A nanobody against an Fe2OG dioxygenase domain-containing protein

An arginine on a strand of the target, an Fe2OG dioxygenase domain-containing protein, is the most distinctive residue of this site. The starting nanobody surrounds it with its CDR3 loop, using charge, backbone hydrogen bonds and an aromatic ring. All structures and outcomes described here are computed predictions that no measurement has verified.

Target sequence: MKRFLHYITTKFEDGRQSGGYKKLTLFYSKLLKADAYLLYYPEGSSIPPHIDNIESGKHYRLNIEIKRAEAGGIFYSEDTVFDIGRVVLFRPDINLHRVSRINKGSRLVLSFGKVV

Starting nanobody: QVQLVESGGGLVQAGGSLRLSCTASGRTSSIIEYAWFRQAPGKEREFLATVLVSSGSPYYMDSVKGRFTISRDKGKNTVYLQMDSLKPEDTAVYYCTAEAFYSDKPEYWGQGTQVTVSS

Modelled complex:
């Protein structure tokens, strides 16, 4: 467990949106149009409101919040397919969405994407 | 666009009380969260307290819990920070912040209001 977590954290890259969050690619397949990421939000990070447009198809994203910040770090989206708090399925390709500033602690999310 | 204006700062003796106000204007309907920060000379900005618009739920950092109270005026775009049992180490510029769902920024900041606590 420790060795695996250390390996994962050394491979983190900056996220596409400004705001200081990091991502680790766990899986990516262009053929399957699918991916899996581990998303790490350190204290002070955020994701501003945005849409992740695609040229064709429907992008579904399943987010599982593994670690919740003590304050802030709340996910907001215009619409979702399914939302039970820590588990959210939504379409980032058509819905404005954001993550509020992490004011205390950090946030860790396991994220699976598929384009159909 | 959201603008935030803090008021209510000033000079107060240790053990005293002060109430800060923050009024939001502009496109305020999509504000989801208000917070208070402070910054003392030569120090990094410090998060103090937050309140969610939807639930009214507050959160406080340990350094101010029990002494400071964040609240909102329902129906006005105003958030308050009631500061009791003030200490000289509370001397700082106090900032109100807001986050909005429909926004061109991660968060909005006021210009700040000075609080000075004398011994």
């Amino acid at each position: 467990m420790k060795r695996f977590l250390h390996y994962i954290t050394t491979k983190f890259e900056d996220g596409r949106q400004s705001g200081g969050y990091k991502k680790l690619t766990l899986f990516y397949s262009k053929l399957l149009k699918a991916d899996a990421y581990l998303l790490y939000y350190p204290e002070g990070s955020s994701i501003p409101p945005h849409i992740d447009n695609i040229e064709s198809g429907k992008h579904y994203r399943l987010n599982i919040e593994i670690k919740r910040a003590e304050a802030g770090g709340i996910f907001y989206s215009e619409d979702t397919v399914f939302d039970i708090g820590r588990v959210v399925l939504f379409r980032p390709d058509i819905n404005l969405h954001r993550v509020s500033r992490i004011n205390k602690g950090s946030r860790l999310v396991l994220s699976f994407g598929k384009v159909v | 666009q959201v603008q935030l204006v803090e008021s209510g700062g000033g000079l107060v003796q240790a053990g005293g009380s002060l109430r800060l106000s923050c009024t939001a204007s502009g496109r305020t309907s999509s504000i989801i969260e208000y917070a208070w920060f402070r910054q003392a000379p030569g120090k990094e900005r410090e998060f103090l307290a937050t309140v969610l618009v939807s639930s009214g739920s507050p959160y406080y950092m340990d350094s101010v819990k029990g002494r400071f109270t964040i609240s909102r005026d329902k129906g006005k775009n105003t958030v308050y920070l009631q500061m009791d049992s003030l200490k000289p180490e509370d001397t700082a510029v106090y900032y109100c912040t807001a986050e909005a769902f429909y926004s061109d920024k991660p968060e909005y900041w006021g210009q700040g209001t000075q609080v000075t606590v004398s011994s």

Numbering is sequential along each chain and follows no antibody scheme. The arginine is target Arg98. It forms a salt bridge with binder Glu99, hydrogen-bonds to the binder's backbone at Ala100 and Pro106, and lies against binder Phe101. Nearby, binder Glu107 pairs with target Arg101, while CDR1 reaches target Tyr76 and CDR2 meets target Glu70, Ala71 and Ile74. Every substitution is made in the binder, and each mutant is built on and compared with the incumbent, the best design so far.

Upon Glu33Asp/Ala100Lys/Phe101Tyr, the complex is predicted to form far less readily. The nanobody adopts a different pose. Phe101 had covered target Tyr76, Ser77, Glu78, Leu96 and Arg98, whereas Tyr101 hydrogen-bonds to target His59. Position 33 in CDR1, once only grazing the target, now meets target Asn53, and Lys100 makes no lasting contact. A lysine beside target Arg98 may be repelled, but its effect cannot be separated from the others.

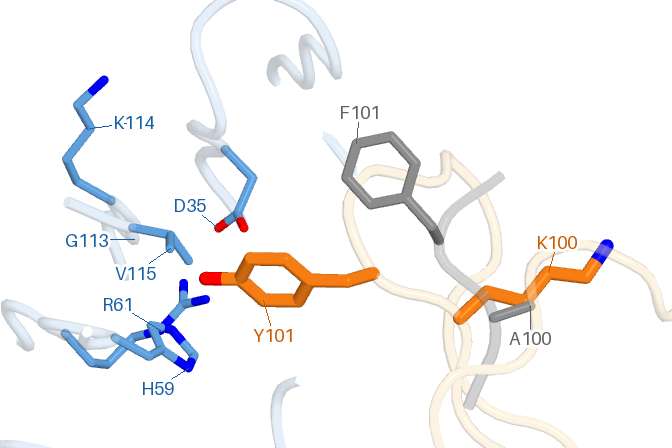
Phe101Tyr and Ala100Lys near target Asp35, His59 and Arg61, with the old binder laid onto the new pose; old side chains are gray, new ones orange and target residues blue. Here and below, any dashes link polar atoms that lie close in one sampled model; the text follows the consensus of the predictions, so the two can differ.

The Leu52Ile/Phe101Asn mutant's predicted affinity sinks far below the incumbent's. No reliable pose emerges. Isoleucine is a modest change for the CDR2 leucine resting on target Ile74. Asparagine is small and polar, and probably cannot cover the surface that the phenyl ring did, making it the likelier culprit.

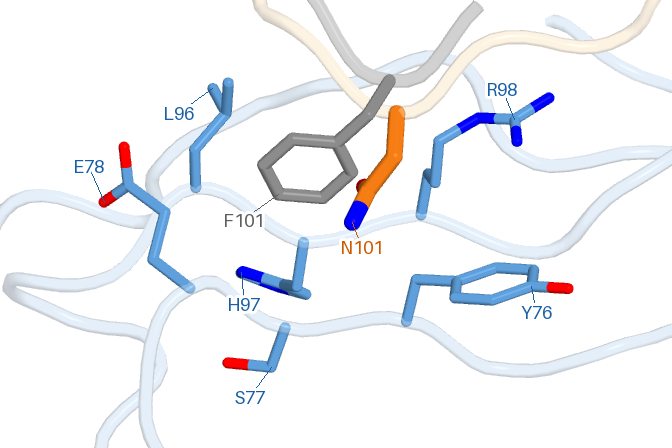
Phe101Asn beside target Tyr76, Leu96 and Arg98.

Once Glu33Val/Tyr34Met/Ala100His is introduced, the nanobody is expected to bind much more weakly. The model cannot place it with confidence. Glu33 had only brushed target Gly72, Ser100 and Asn103, Tyr34 had no regular contact, and Ala100 bonded through its backbone. These sparse contacts do not explain so large a loss.

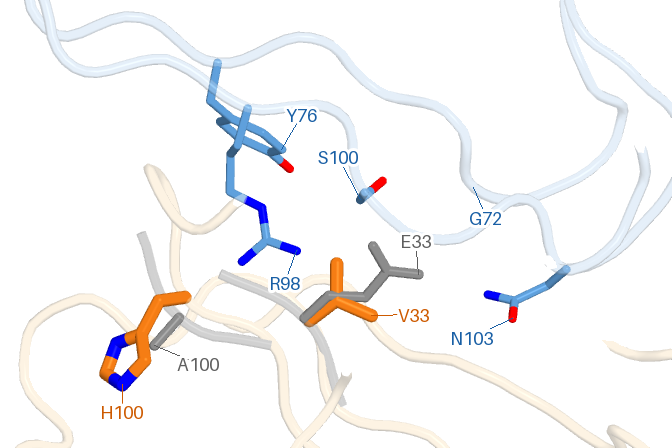
Glu33Val and Ala100His near target Tyr76, Arg98 and Ser100, with the mutant laid onto the earlier design's pose.

As for Ile32Met/Lys105Ile/Glu107Trp, the binder ends up binding far worse in the model. Met32 keeps target Tyr76 and reaches Arg98, while Ile105 gives up the lysine's glancing contacts. Trp107 lies against target Arg101 and Asn103 in place of the salt bridge. Elsewhere, binder Leu52 leaves target Ile74 and binder Pro106 loses its backbone bond to target Arg98. The larger side chains may gain local contact at the expense of the overall fit.

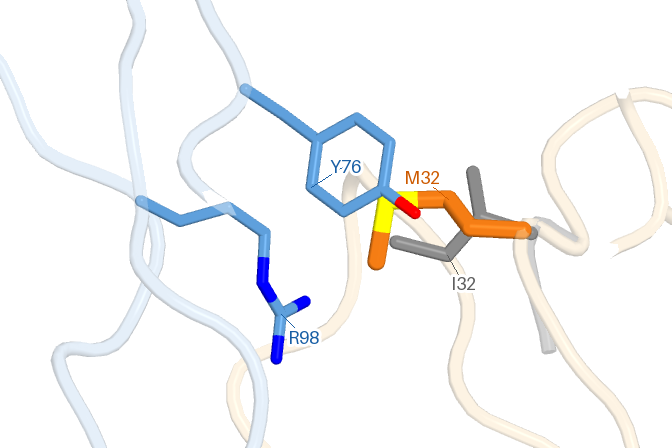
Ile32Met beside target Tyr76 and Arg98.

Upon Phe101Leu/Tyr102Asp/Ser103Leu, the modelled complex forms much less readily. It has no dependable arrangement. Phe101 and Tyr102 both rested on target Leu96, and Ser103 skimmed target Pro49. Removing both CDR3 rings and putting a carboxylate near that leucine plausibly spoils a nonpolar contact.

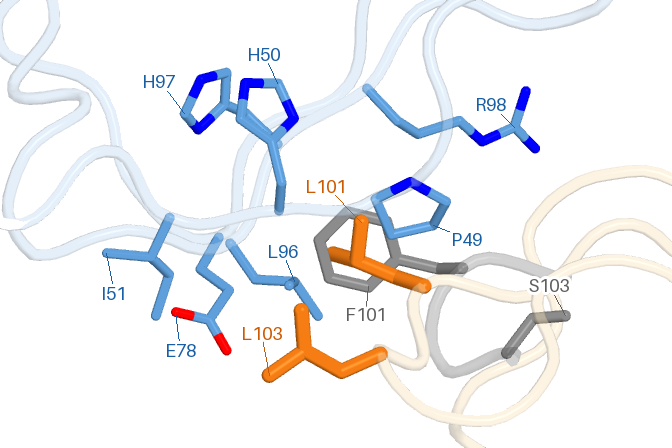
Phe101Leu and Ser103Leu near target Pro49, Leu96 and Arg98.

The Ile32Val/Glu33Ser/Lys105Phe mutant's affinity is predicted to fall well below the incumbent's. Its position on the target is uncertain. Valine shortens the side chain that met target Tyr76, serine removes a charge, and phenylalanine puts a rigid ring where lysine grazed target Pro49 and Arg98. The old contacts do not reveal which change matters.

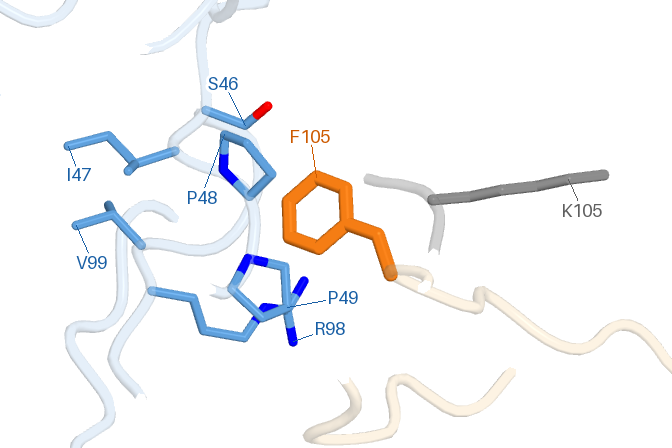
Lys105Phe near target Pro48, Pro49 and Arg98.

Once Pro58Thr/Pro106Val is introduced, the nanobody becomes a tighter binder by prediction. Val106 keeps the backbone hydrogen bond to target Arg98 and adds nonpolar contact with target Pro48. Position 58 in CDR2 has no persistent contact before or after. The valine offers the visible explanation, although replacing either proline could also relax its loop. Both substitutions pass into the new incumbent.

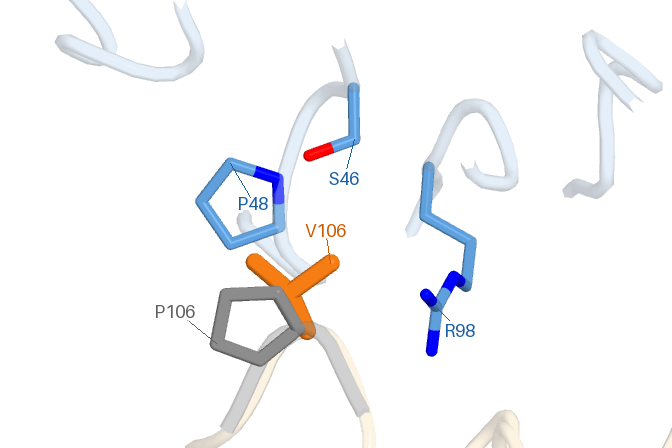
Pro106Val beside target Ser46, Pro48 and Arg98.

As for Ile32Glu/Tyr59Glu/Glu99Trp, predicted binding ends up far worse. No convincing pose remains. Tryptophan cannot reproduce the salt bridge from Glu99 to target Arg98. Glu59 brings a like charge toward target Glu70, to which the tyrosine had hydrogen-bonded, and Glu32 replaces a nonpolar partner of target Tyr76. Any of these could be costly.

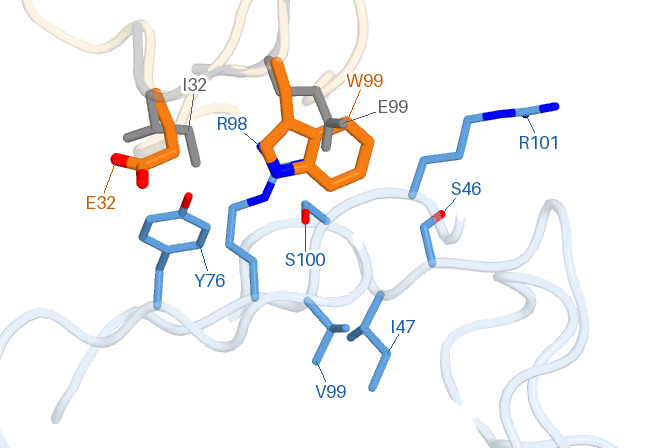
Glu99Trp and Ile32Glu near target Tyr76, Arg98 and Arg101, with the mutant laid onto the earlier design's pose.

Upon Phe101Tyr/Glu107Arg, the complex is expected to form far less readily. The model settles on no clear placement. Arg107 reverses the charge that paired with target Arg101, probably turning attraction into repulsion. Tyr101 adds a hydroxyl to a ring already in close contact with the target, and may contribute too.

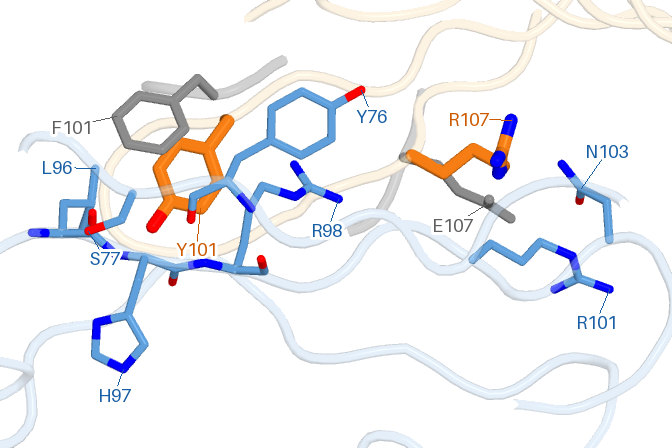
Phe101Tyr and Glu107Arg near target Tyr76, Arg98 and Arg101, with the mutant laid onto the earlier design's pose.

The Ser55Asn/Ala100Asp/Glu107Tyr mutant's computed affinity rises above the incumbent's. Tyr107 trades the salt bridge for packing against target Arg101 and a hydrogen bond to target Asn103. Tryptophan also reached both residues, but without that bond. Asp100 keeps its backbone bond to target Arg98, and its negative charge may suit the arginine's surroundings. Asn55 in CDR2, like the serine, stays off the target. Binder Ser103 gains a backbone bond to target Arg98 as binder Val106 loses its own and comes against target Arg101. The credit cannot be divided, and all three substitutions are carried forward.

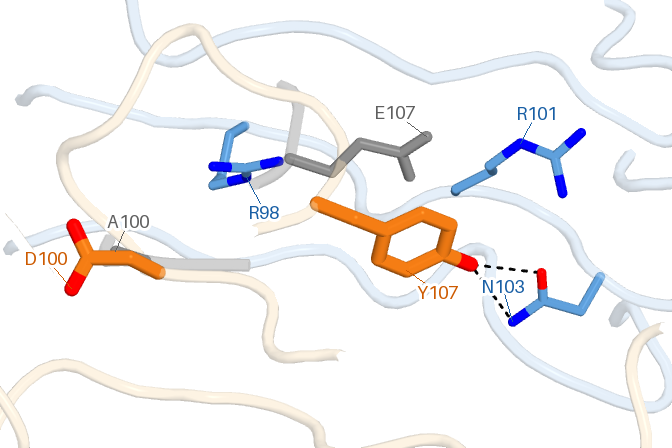
Glu107Tyr and Ala100Asp with target Arg98, Arg101 and Asn103.

Once Asp100Ile/Phe101Ile is introduced, the model yields a much weaker binder. It finds no trustworthy pose. The pair removes both the acid near target Arg98 and the ring spanning target Tyr76 and Leu96. Isoleucine is nonpolar, but its branched shape is probably a poor stand-in for a flat ring.

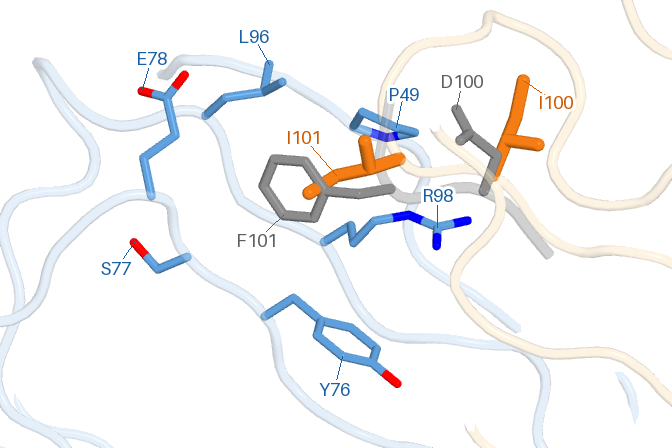
Phe101Ile and Asp100Ile near target Tyr76, Leu96 and Arg98.

As for Glu99Gln/Ser103Lys, the nanobody is predicted to bind far worse. Gln99 still hydrogen-bonds to the backbone of target Arg101, but loses the salt bridge to target Arg98 and the packing against that residue and target Ser100. Lys103 retains the serine's backbone bond to target Arg98. Since glutamine nearly matches glutamate in shape, charge is the likely cause: a negative group is removed and a positive one added beside the same arginine.

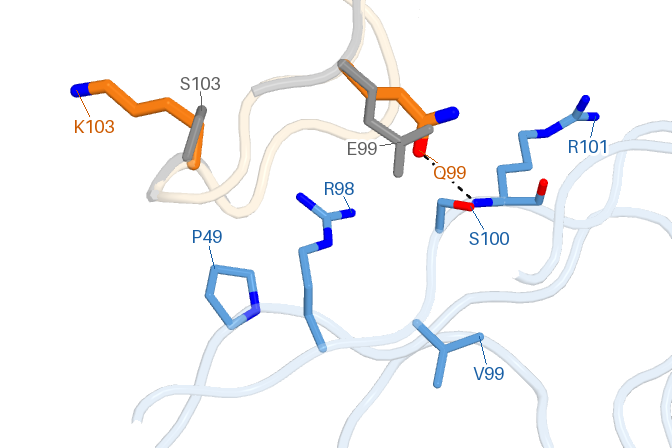
Glu99Gln and Ser103Lys near target Arg98, Ser100 and Arg101.

Upon Leu52Val/Tyr59Phe, the complex is predicted to form more readily. Val52 still meets target Ile74. Phe59 gives up the hydrogen bond to target Glu70 but continues to lie against target Glu70, Ala71 and Lys104, which suggests that the ring matters more than its hydroxyl. Neither CDR2 residue gains a partner, so the contacts leave the improvement unexplained. This mutant becomes the incumbent.

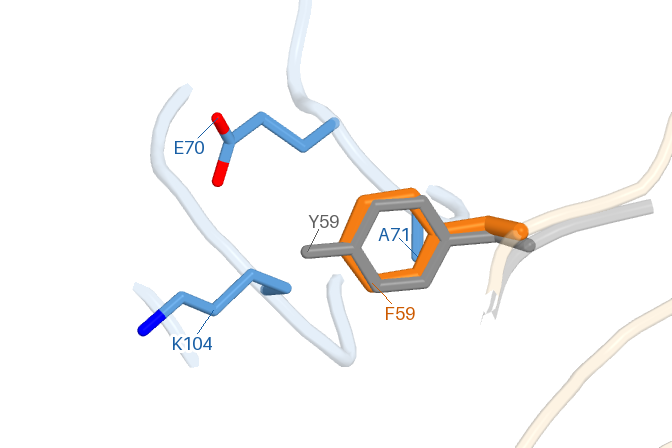
Tyr59Phe beside target Glu70, Ala71 and Lys104.

The Asp100Arg/Phe101Leu mutant's predicted affinity drops far below the incumbent's. Leu101 keeps target Tyr76 and Arg98 but no longer reaches Ser77, Glu78 or Leu96. Arg100 preserves the backbone bond while placing a positive charge near target Arg98. Binder Tyr102 picks up target Glu78, but binder Glu33, Ser103 and Val106 lose their contacts with target Tyr76, Arg98 and Arg101, respectively. Reduced coverage and repulsion may together unsettle the loops.

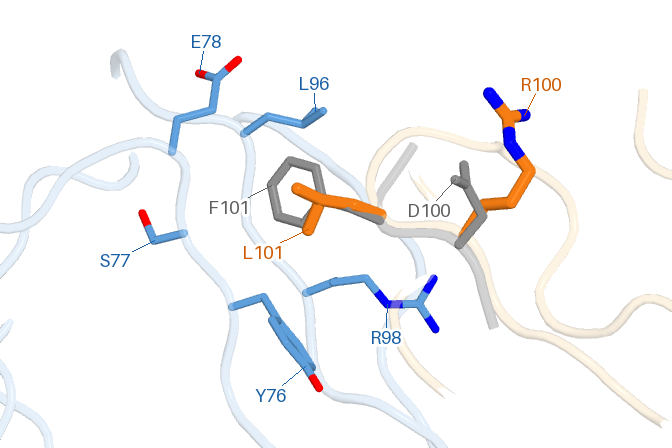
Phe101Leu and Asp100Arg with target Tyr76, Glu78, Leu96 and Arg98.

Once Ile32Gln/Glu99Leu/Phe101Gln is introduced, the binder is expected to be much weaker. It cannot be positioned reliably. Polar amides replace nonpolar partners of target Tyr76, and a hydrocarbon replaces the acid paired with target Arg98. Each new side chain seems mismatched to the surface it would face.

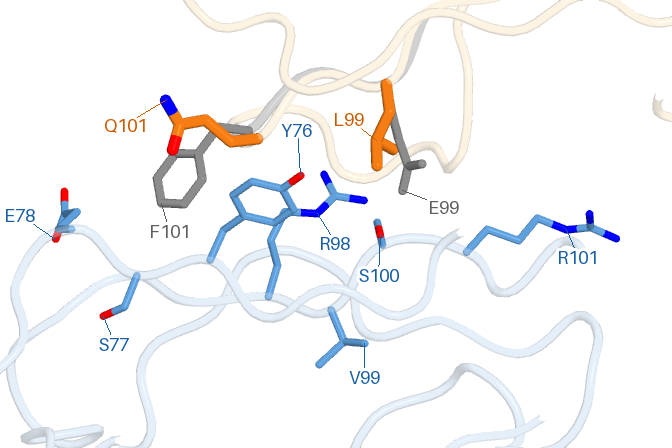
Phe101Gln and Glu99Leu near target Tyr76, Arg98 and Arg101, with the mutant laid onto the earlier design's pose.

As for Ile32Val/Asp100Ile/Ser103Ile, modelled binding ends up far worse. Val32 still touches target Tyr76, and Ile100 keeps the backbone bond to target Arg98. Ile103 loses the serine's bond to that arginine and only brushes target Pro49, while binder Val52 comes away from target Ile74. Bulky, branched residues may distort this part of CDR3, and the lost negative charge may add to the cost.

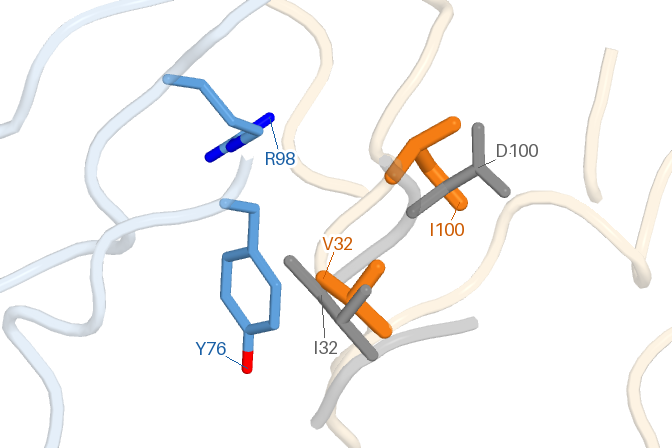
Ile32Val and Asp100Ile beside target Tyr76 and Arg98.

The best design overall is the incumbent carrying Leu52Val/Ser55Asn/Pro58Thr/Tyr59Phe/Ala100Asp/Pro106Val/Glu107Tyr. It is predicted to bind far better than the starting nanobody, and its interface is modelled with confidence.

Final nanobody: QVQLVESGGGLVQAGGSLRLSCTASGRTSSIIEYAWFRQAPGKEREFLATVVVSNGSTFYMDSVKGRFTISRDKGKNTVYLQMDSLKPEDTAVYYCTAEDFYSDKVYYWGQGTQVTVSS

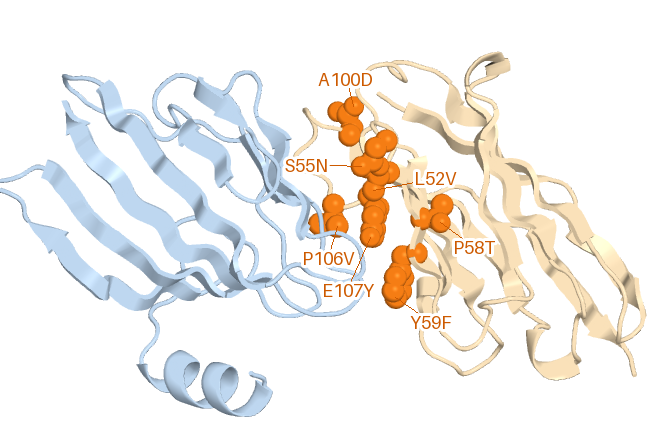
The whole final complex, with the target pale blue, the binder pale orange and the side chains that differ from the start as orange spheres.

The predictions favor a binder whose CDR3 is organized around target Arg98, though every substitution was tested in company and each preference is an inference. Binder position 99 is best left as glutamate for the salt bridge, and position 101 as phenylalanine to cover the patch around target Tyr76 and Leu96, with Tyr102 beside it. Positions 100 and 103 bond to the arginine through their backbone and suit small residues, aspartate and serine respectively. Valine at 106 and tyrosine at 107 pack against target Arg101, the tyrosine also bonding to target Asn103.

Outside CDR3, the favored binder keeps Ile32 and Glu33 against target Tyr76, a valine at 52 against target Ile74, and a phenyl ring at 59 along target Glu70, Ala71 and Lys104. Framework residues Phe47 and Met61 meet the same target loops, around Ala71, Asn103 and Lys104. The predictions weigh against adding positive charge near the two target arginines, putting bulky side chains at binder positions 100 and 103, and replacing Glu99 or Phe101, even with close relatives.